Engineer: A tyrosine on a strand is the only aromatic residue at this site on the Acetobacter inhibitor of vertebrate lysozyme.

The target sequence is: MRFLTLAAAFCIAAPGLAQAQSTPAPLSAYASEFIKKPVFSKSYQKMLTLPSWVRTGQGTSEIVKPLTIEGKAYLVTNICEPHNCHDHQLNLIFTKDGKQAWGLLSTFRGSKLYQLPLGEPDDAIMNALTKNFQENNPGSPT

The starting minibinder is: QRQRFPKLTREELREMAQFYGEQIESYAREVAANGGSEEEIEEFERSVQNFFKSFYFLVKRNQNR

This is the structural model for those sequences.
């Protein structure tokens, strides 16, 4: 617990560890704008599947945020279907360079939750996607 | 207490397969109704392939847990 807090504070205190500056992501970019960037668009489209709202990426979206998983840097965000944000959600993780993307497609049908991982995430990426979903949906079934 | 992706029951996997199967059928009808351009057919095929890839991954992962 203390080490995670200290590591986060240390990372904040030393953002100039040069690694963060080598591939800067726009801190104010929303997911819908971010996935239009060529490399990110390609990896996003490559993982996609069914409903048409995910293919365009034009849903209601969150600011893209940095994410560290097992010492590696990623980007995390989410989008949801316009006018159906509770029932149709997509959590997204990209590698920092945008060449790989993973998702967690979540659909509520009444009180029933259906979740489909996209892009074949390993356990670490899967857990991060699940955590991101849960942070945005407190009290939902796990 | 972990924030881990849950292990699914056989019933839950069956319900998911049926749920997404209905969406594939709906998508196929949409492509046919729109005249099925080469681009639309290619996108449909990719989307369905990605669904099966994702669902296989989930089933295999579920068996290994």
């Amino acid at each position: 617990m203390r080490f995670l807090t200290l590591a986060a504070a240390f990372c904040i205190a030393a953002p100039g560890l040069a690694q963060a500056q080598s591939t800067p992501a726009p801190l104010s970019a929303y997911a819908s704008e971010f996935i239009k960037k060529p490399v990110f668009s390609k990896s996003y489209q490559k993982m996609l599947t069914l409903p048409s709202w995910v293919r365009t990426g034009q849903g209601t979206s969150e600011i893209v945020k940095p994410l560290t998983i097992e010492g590696k840097a990623y980007l995390v965000t989410n989008i949801c279907e316009p006018h159906n944000c509770h029932d149709h959600q997509l959590n997204l993780i990209f590698t920092k360079d945008g060449k790989q993307a993973w998702g967690l497609l979540s659909t509520f049908r009444g009180s029933k939750l259906y979740q489909l991982p996209l892009g074949e995430p390993d356990d670490a990426i899967m857990n991060a996607l699940t955590k991101n979903f849960q942070e945005n949906n407190p009290g939902s079934p796990t | 207490q972990r924030q881990r992706f849950p292990k699914l029951t056989r019933e839950e996997l069956r319900e998911m397969a049926q749920f997404y199967g209905e969406q594939i059928e709906s998508y196929a009808r949409e492509v046919a109704a729109n005249g099925g351009s080469e681009e639309e057919i290619e996108e449909f095929e990719r989307s369905v392939q990605n669904f099966f890839k994702s669902f296989y991954f989930l089933v295999k992962r579920n068996q290994n847990r």

Analyst: That is the target's Y114, and the binder meets the site with a loop and two helices. All structures and binding changes here come from a model's predictions, not from measurement.

Engineer: What follows from changing the binder's F to Y at position 5 and E to K at position 43?

Analyst: Predicted binding is reduced. Y5, in the loop, hydrogen-bonds to the target's P121 backbone but gives up packing on L104, Q115 and P117. K43, in the second helix, loses the salt bridge to the target's R55, whose charge it now shares.

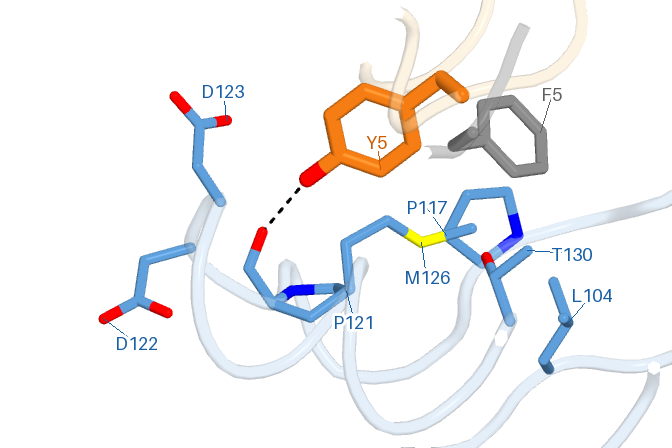
F to Y at position 5 near the target's P121 and M126, with the old side chain gray, the new one orange and target residues blue. In every panel, a dashed line is a polar contact in that particular model; some don't hold up in repeat predictions, and the text doesn't count them.

Engineer: And F to Y at position 5 with F to R at position 57?

Analyst: Predicted affinity falls. Y5 makes the same hydrogen bond. R57 trades packing on the target's E120, P121 and M126 for a salt bridge to E120, possibly a poor exchange.

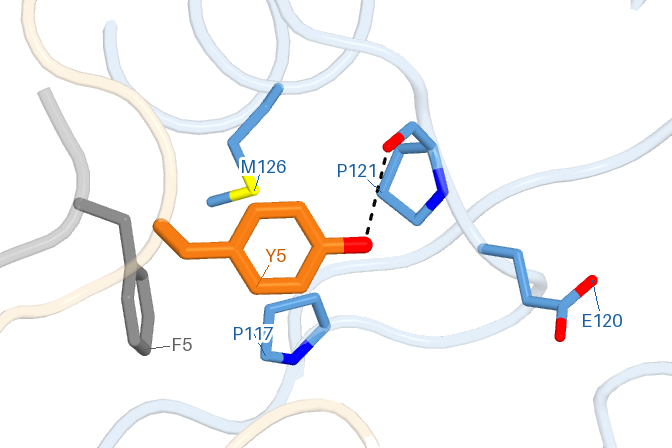
F to Y at position 5 near the target's P117, P121 and M126, with the old binder overlaid on the new pose.

Engineer: What about I to A at position 24 and L to V at position 58?

Analyst: This mutant is expected to be a weaker binder. A24 still touches the target's L50, and V58 its P117, but smaller side chains may fill those nonpolar contacts less well.

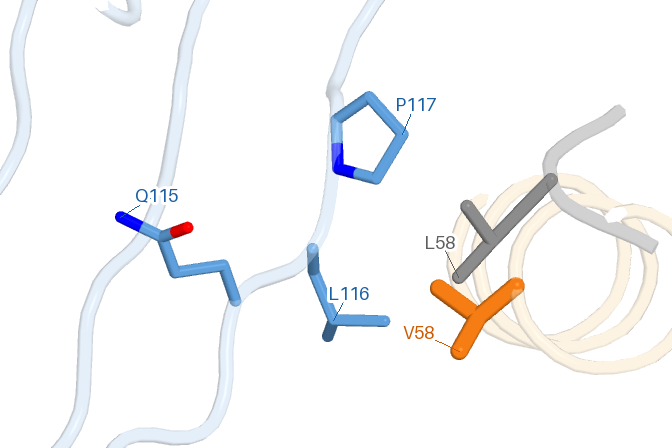
L to V at position 58 near the target's L116 and P117.

Engineer: How about Q to E at position 23 and S to D at position 54?

Analyst: Predicted binding is improved, making this the incumbent. Position 23 still only grazes the target. D54 keeps serine's contact with the target's L116, adds L118 and hydrogen-bonds to the G119 backbone. A carboxylate suits a backbone NH, so D54 is the likelier contributor, though it isn't isolated.

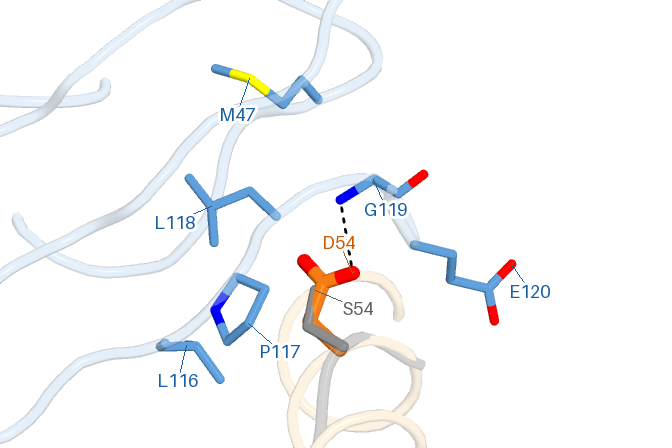
S to D at position 54 near the target's L116, L118 and G119.

Engineer: From there, R to A at position 4 and F to M at position 19?

Analyst: Predicted binding is essentially unchanged, so the incumbent stays. A4 rests on the target's D123 and M126 instead of N127 and T130. M19 retains the target's R109 and Y114 and adds T107.

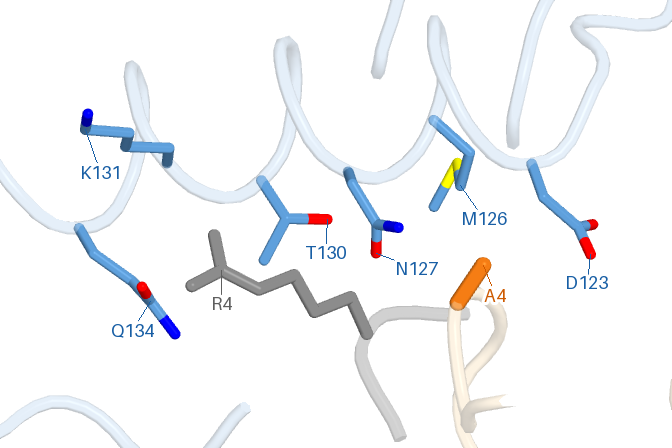
R to A at position 4 near the target's D123, M126, N127 and T130.

Engineer: What of F to Y at position 5 with S to V at position 47?

Analyst: Predicted affinity rises, and both substitutions are carried forward. Y5 keeps the target's P117 and M126 and adds the P121 backbone bond. V47 packs against the target's T49, L50 and R55, which serine only brushed. Since Y5 also appears in two less favored mutants, valine's nonpolar bulk may matter more.

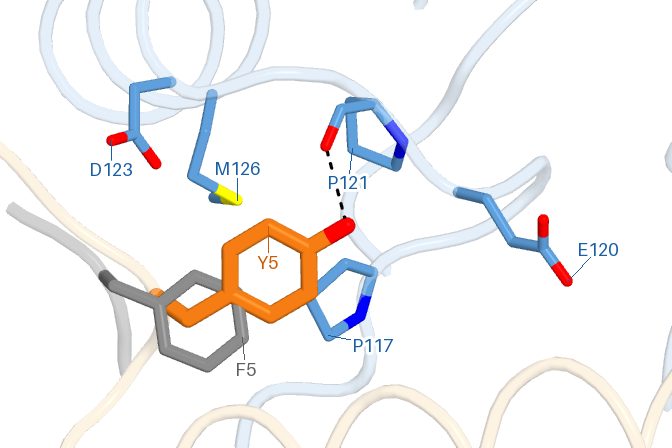
F to Y at position 5 near the target's P117, P121 and M126.

Engineer: And Y to F at position 27 with K to R at position 53?

Analyst: Predicted affinity holds about level, and neither is kept. F27 lies against the target's R55 as tyrosine did. R53 adds hydrogen bonds to the target's K46 and M47 backbone, while the binder's M16 and F55 lose the target's L116, perhaps offsetting that.

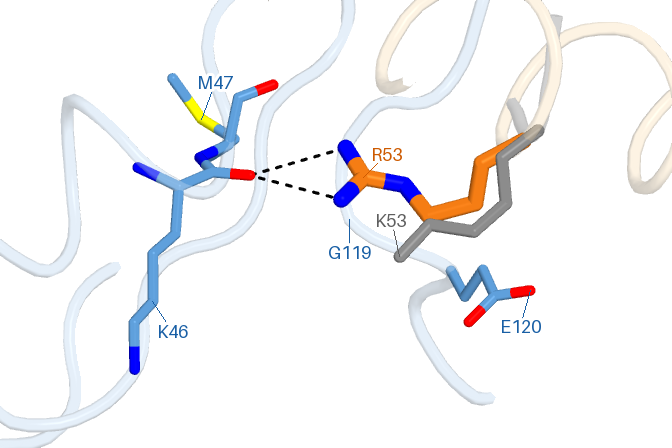
K to R at position 53 near the target's K46, M47 and E120.

Engineer: How do P to Y at position 6 and D to Y at position 54 fare?

Analyst: The pair is predicted to diminish binding. Y6 loses proline's contacts with the target's Q115 and P117. Y54 touches more of the target but swaps the G119 backbone bond for one to M47, and Y5 loses its own bond. The added bulk may unsettle the loop.

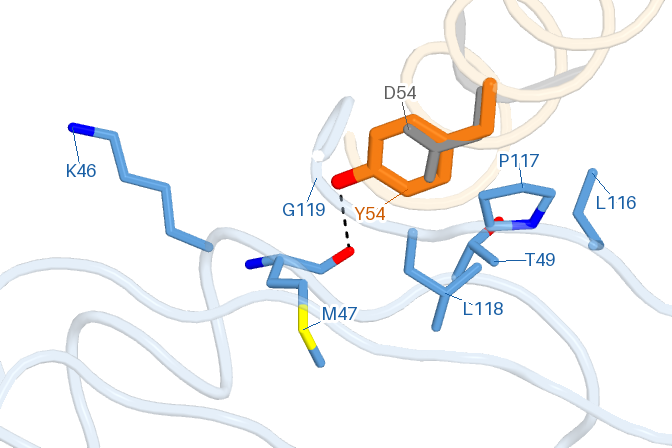
D to Y at position 54 near the target's M47, L118 and G119.

Engineer: What about K to R at position 53 with F to A at position 57?

Analyst: This is expected to be a stronger binder and becomes the incumbent. R53 still packs on the target's E120 and bonds to the K46 and M47 backbone, as suits arginine's several hydrogen-bond donors. A57 largely withdraws from E120. The credit can't be divided.

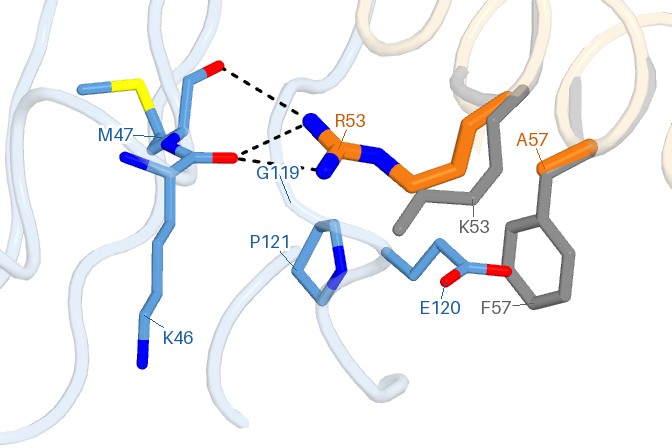
K to R at position 53 and F to A at position 57 near the target's K46, M47 and E120.

Engineer: Then R to K at position 4 and E to Y at position 12?

Analyst: Predicted affinity falls sharply. K4 has no lasting contact, whereas arginine engaged the target's D123, M126 and N127, and the binder's Y5 and P6 lose packing too. Y12 stays on the target's Y114 and adds a Q115 backbone bond, apparently too little compensation.

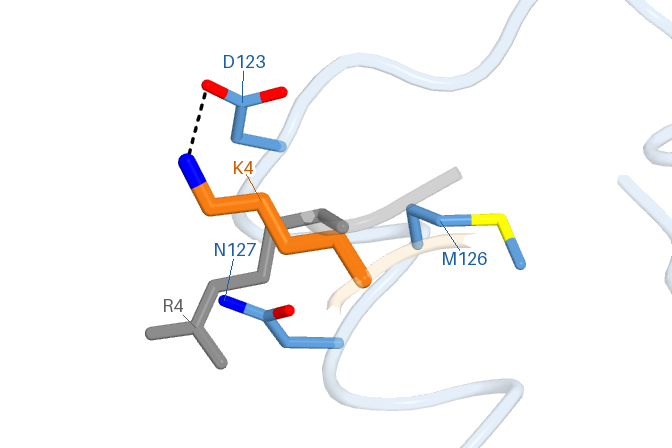
R to K at position 4 near the target's D123, M126 and N127.

Engineer: And E to D at position 15 with D to I at position 54?

Analyst: Predicted binding is greatly reduced. D15 replaces a hydrogen bond to the target's Y114 with a salt bridge to K112. I54 still touches the target's L116 and L118, but its nonpolar side chain can't bond to G119, a plausible cost. The binder's R4 also loses contacts.

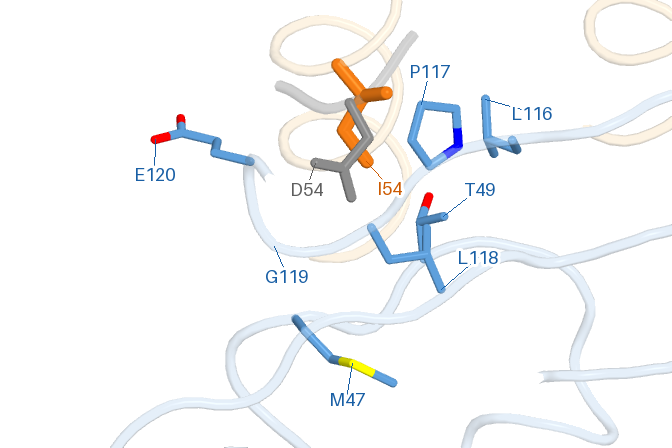
D to I at position 54 near the target's L116, L118 and G119.

Engineer: How about E to Y at position 15 and R to Y at position 53?

Analyst: The mutant is expected to be a much weaker binder. Y15 packs on the target's R109 and Y114 without glutamate's hydrogen bond. Y53 bonds to the target's E120 but abandons the K46 and M47 backbone. Either loss could matter.

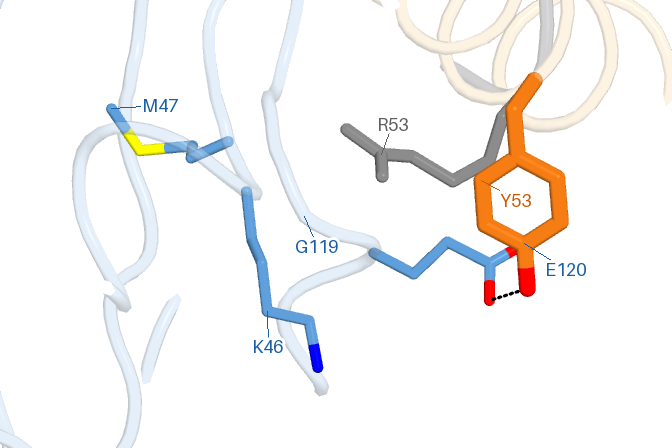
R to Y at position 53 near the target's K46, M47 and E120.

Engineer: What comes of Y to I at position 27 and E to A at position 30?

Analyst: Predicted affinity decreases. Both positions meet the target's R55: I27 hardly reaches it, and A30 loses the salt bridge. The binder's E43 forms one instead, seemingly without making up the difference.

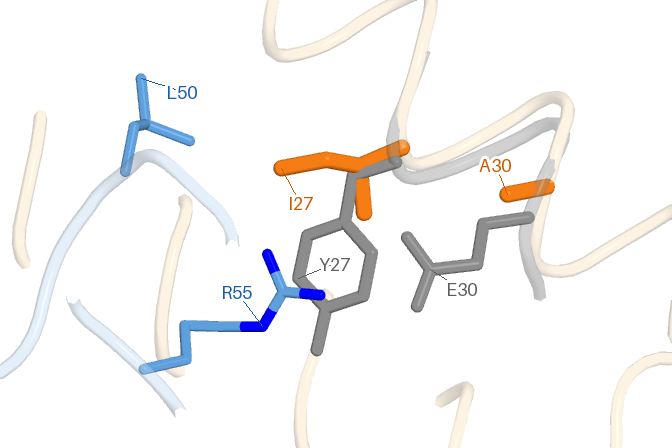
Y to I at position 27 and E to A at position 30 near the target's L50 and R55.

Engineer: And R to Q at position 4 with A to F at position 57?

Analyst: Predicted binding is about unchanged, leaving the incumbent in place. Q4 keeps arginine's packing but drops its hydrogen bond to the target's N127, and F57 regains the target's E120. Unless the effects cancel, neither that bond nor alanine at 57 is essential.

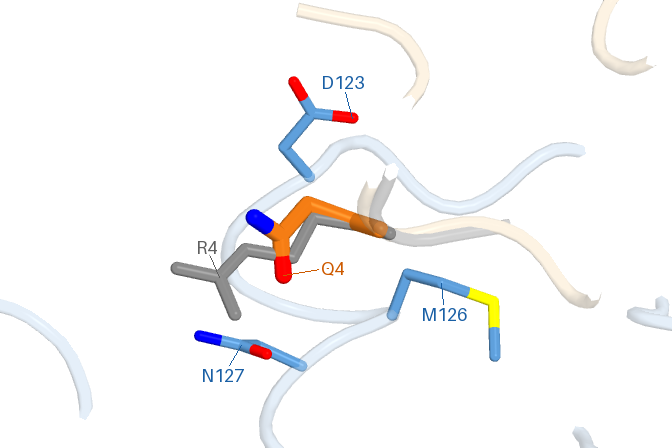
R to Q at position 4 near the target's D123, M126 and N127.

Engineer: What about E to R at position 12 and R to A at position 53?

Analyst: Together they are predicted to diminish binding severely. R12 stays on the target's Y114 and gains an L113 backbone bond. A53 is too short to bond to the target's K46 and M47, a possible cause, though the binder's R4 also loses contacts.

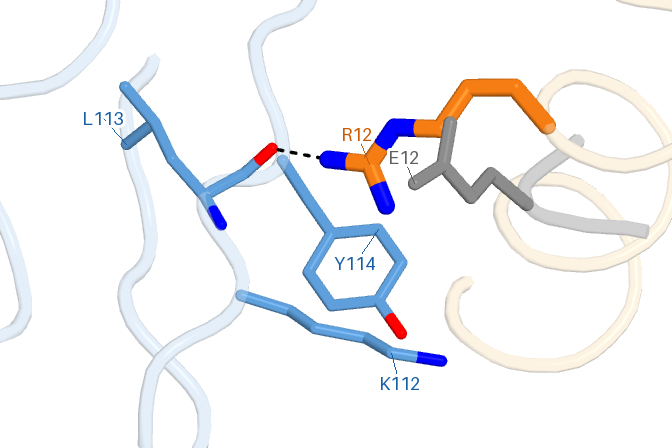
E to R at position 12 near the target's L113 and Y114.

Engineer: How do E to M at position 12 and Y to I at position 20 fare?

Analyst: Predicted affinity decreases steeply. E12 rested on the target's Y114, and Y20 spanned its L50, P51 and L105. The mutant can't be placed reliably, so there are no new contacts to explain the result.

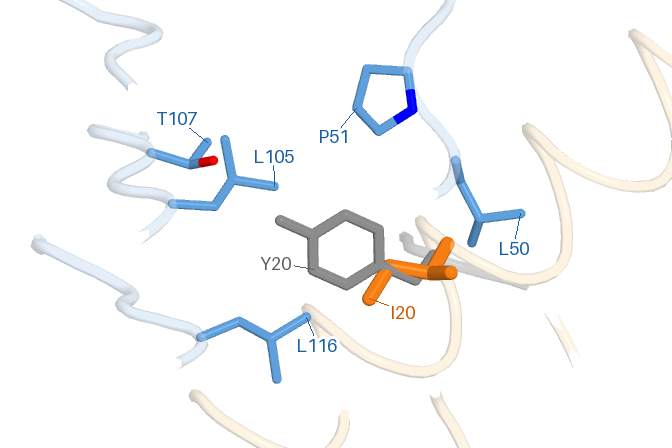
Y to I at position 20 near the target's L50, P51 and L105, with the mutant overlaid on the incumbent's pose.

Engineer: And F to M at position 19 with Y to H at position 27?

Analyst: Predicted binding is reduced. M19 again adds the target's T107, H27 still meets its R55, and the binder's V47 loses the target's L48. These contacts explain little, but M19 appears earlier in a neutral pair, so histidine may suit arginine less than a larger ring does.

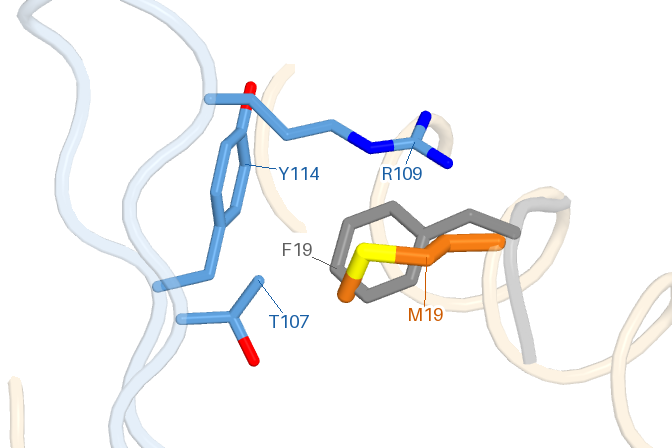
F to M at position 19 near the target's T107, R109 and Y114.

Engineer: Which design comes out on top?

Analyst: The incumbent with Y5, E23, V47, R53, D54 and A57. Its modelled interface is confident, and predicted binding is greatly improved over the start.

Its sequence is: QRQRYPKLTREELREMAQFYGEEIESYAREVAANGGSEEEIEEFERVVQNFFRDFYALVKRNQNR

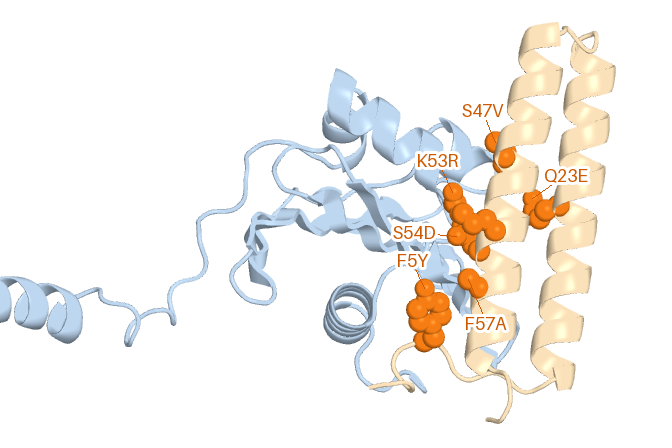
The final complex, target pale blue and binder pale orange, with side chains that differ from the start as orange spheres.

Engineer: What does this target want from a binder?

Analyst: Substitutions come in pairs, so each preference is an inference. The predictions favor a nonpolar core, with the binder's Y20, I24, V47, F51 and L58 covering the target's L50, L116 and P117. Around it, they favor hydrogen bonds to the target's backbone from arginine at 53, aspartate at 54 and perhaps tyrosine at 5. The target's R55 suits a large aromatic at 27 and an acid nearby, while its Y114 is best met by glutamates at 12 and 15. Positions 4, 19 and 57 tolerate some change. The predictions argue against shrinking the core, replacing P6 with tyrosine, putting lysine at 43, or trading the backbone bonds at 53 and 54 for bulk.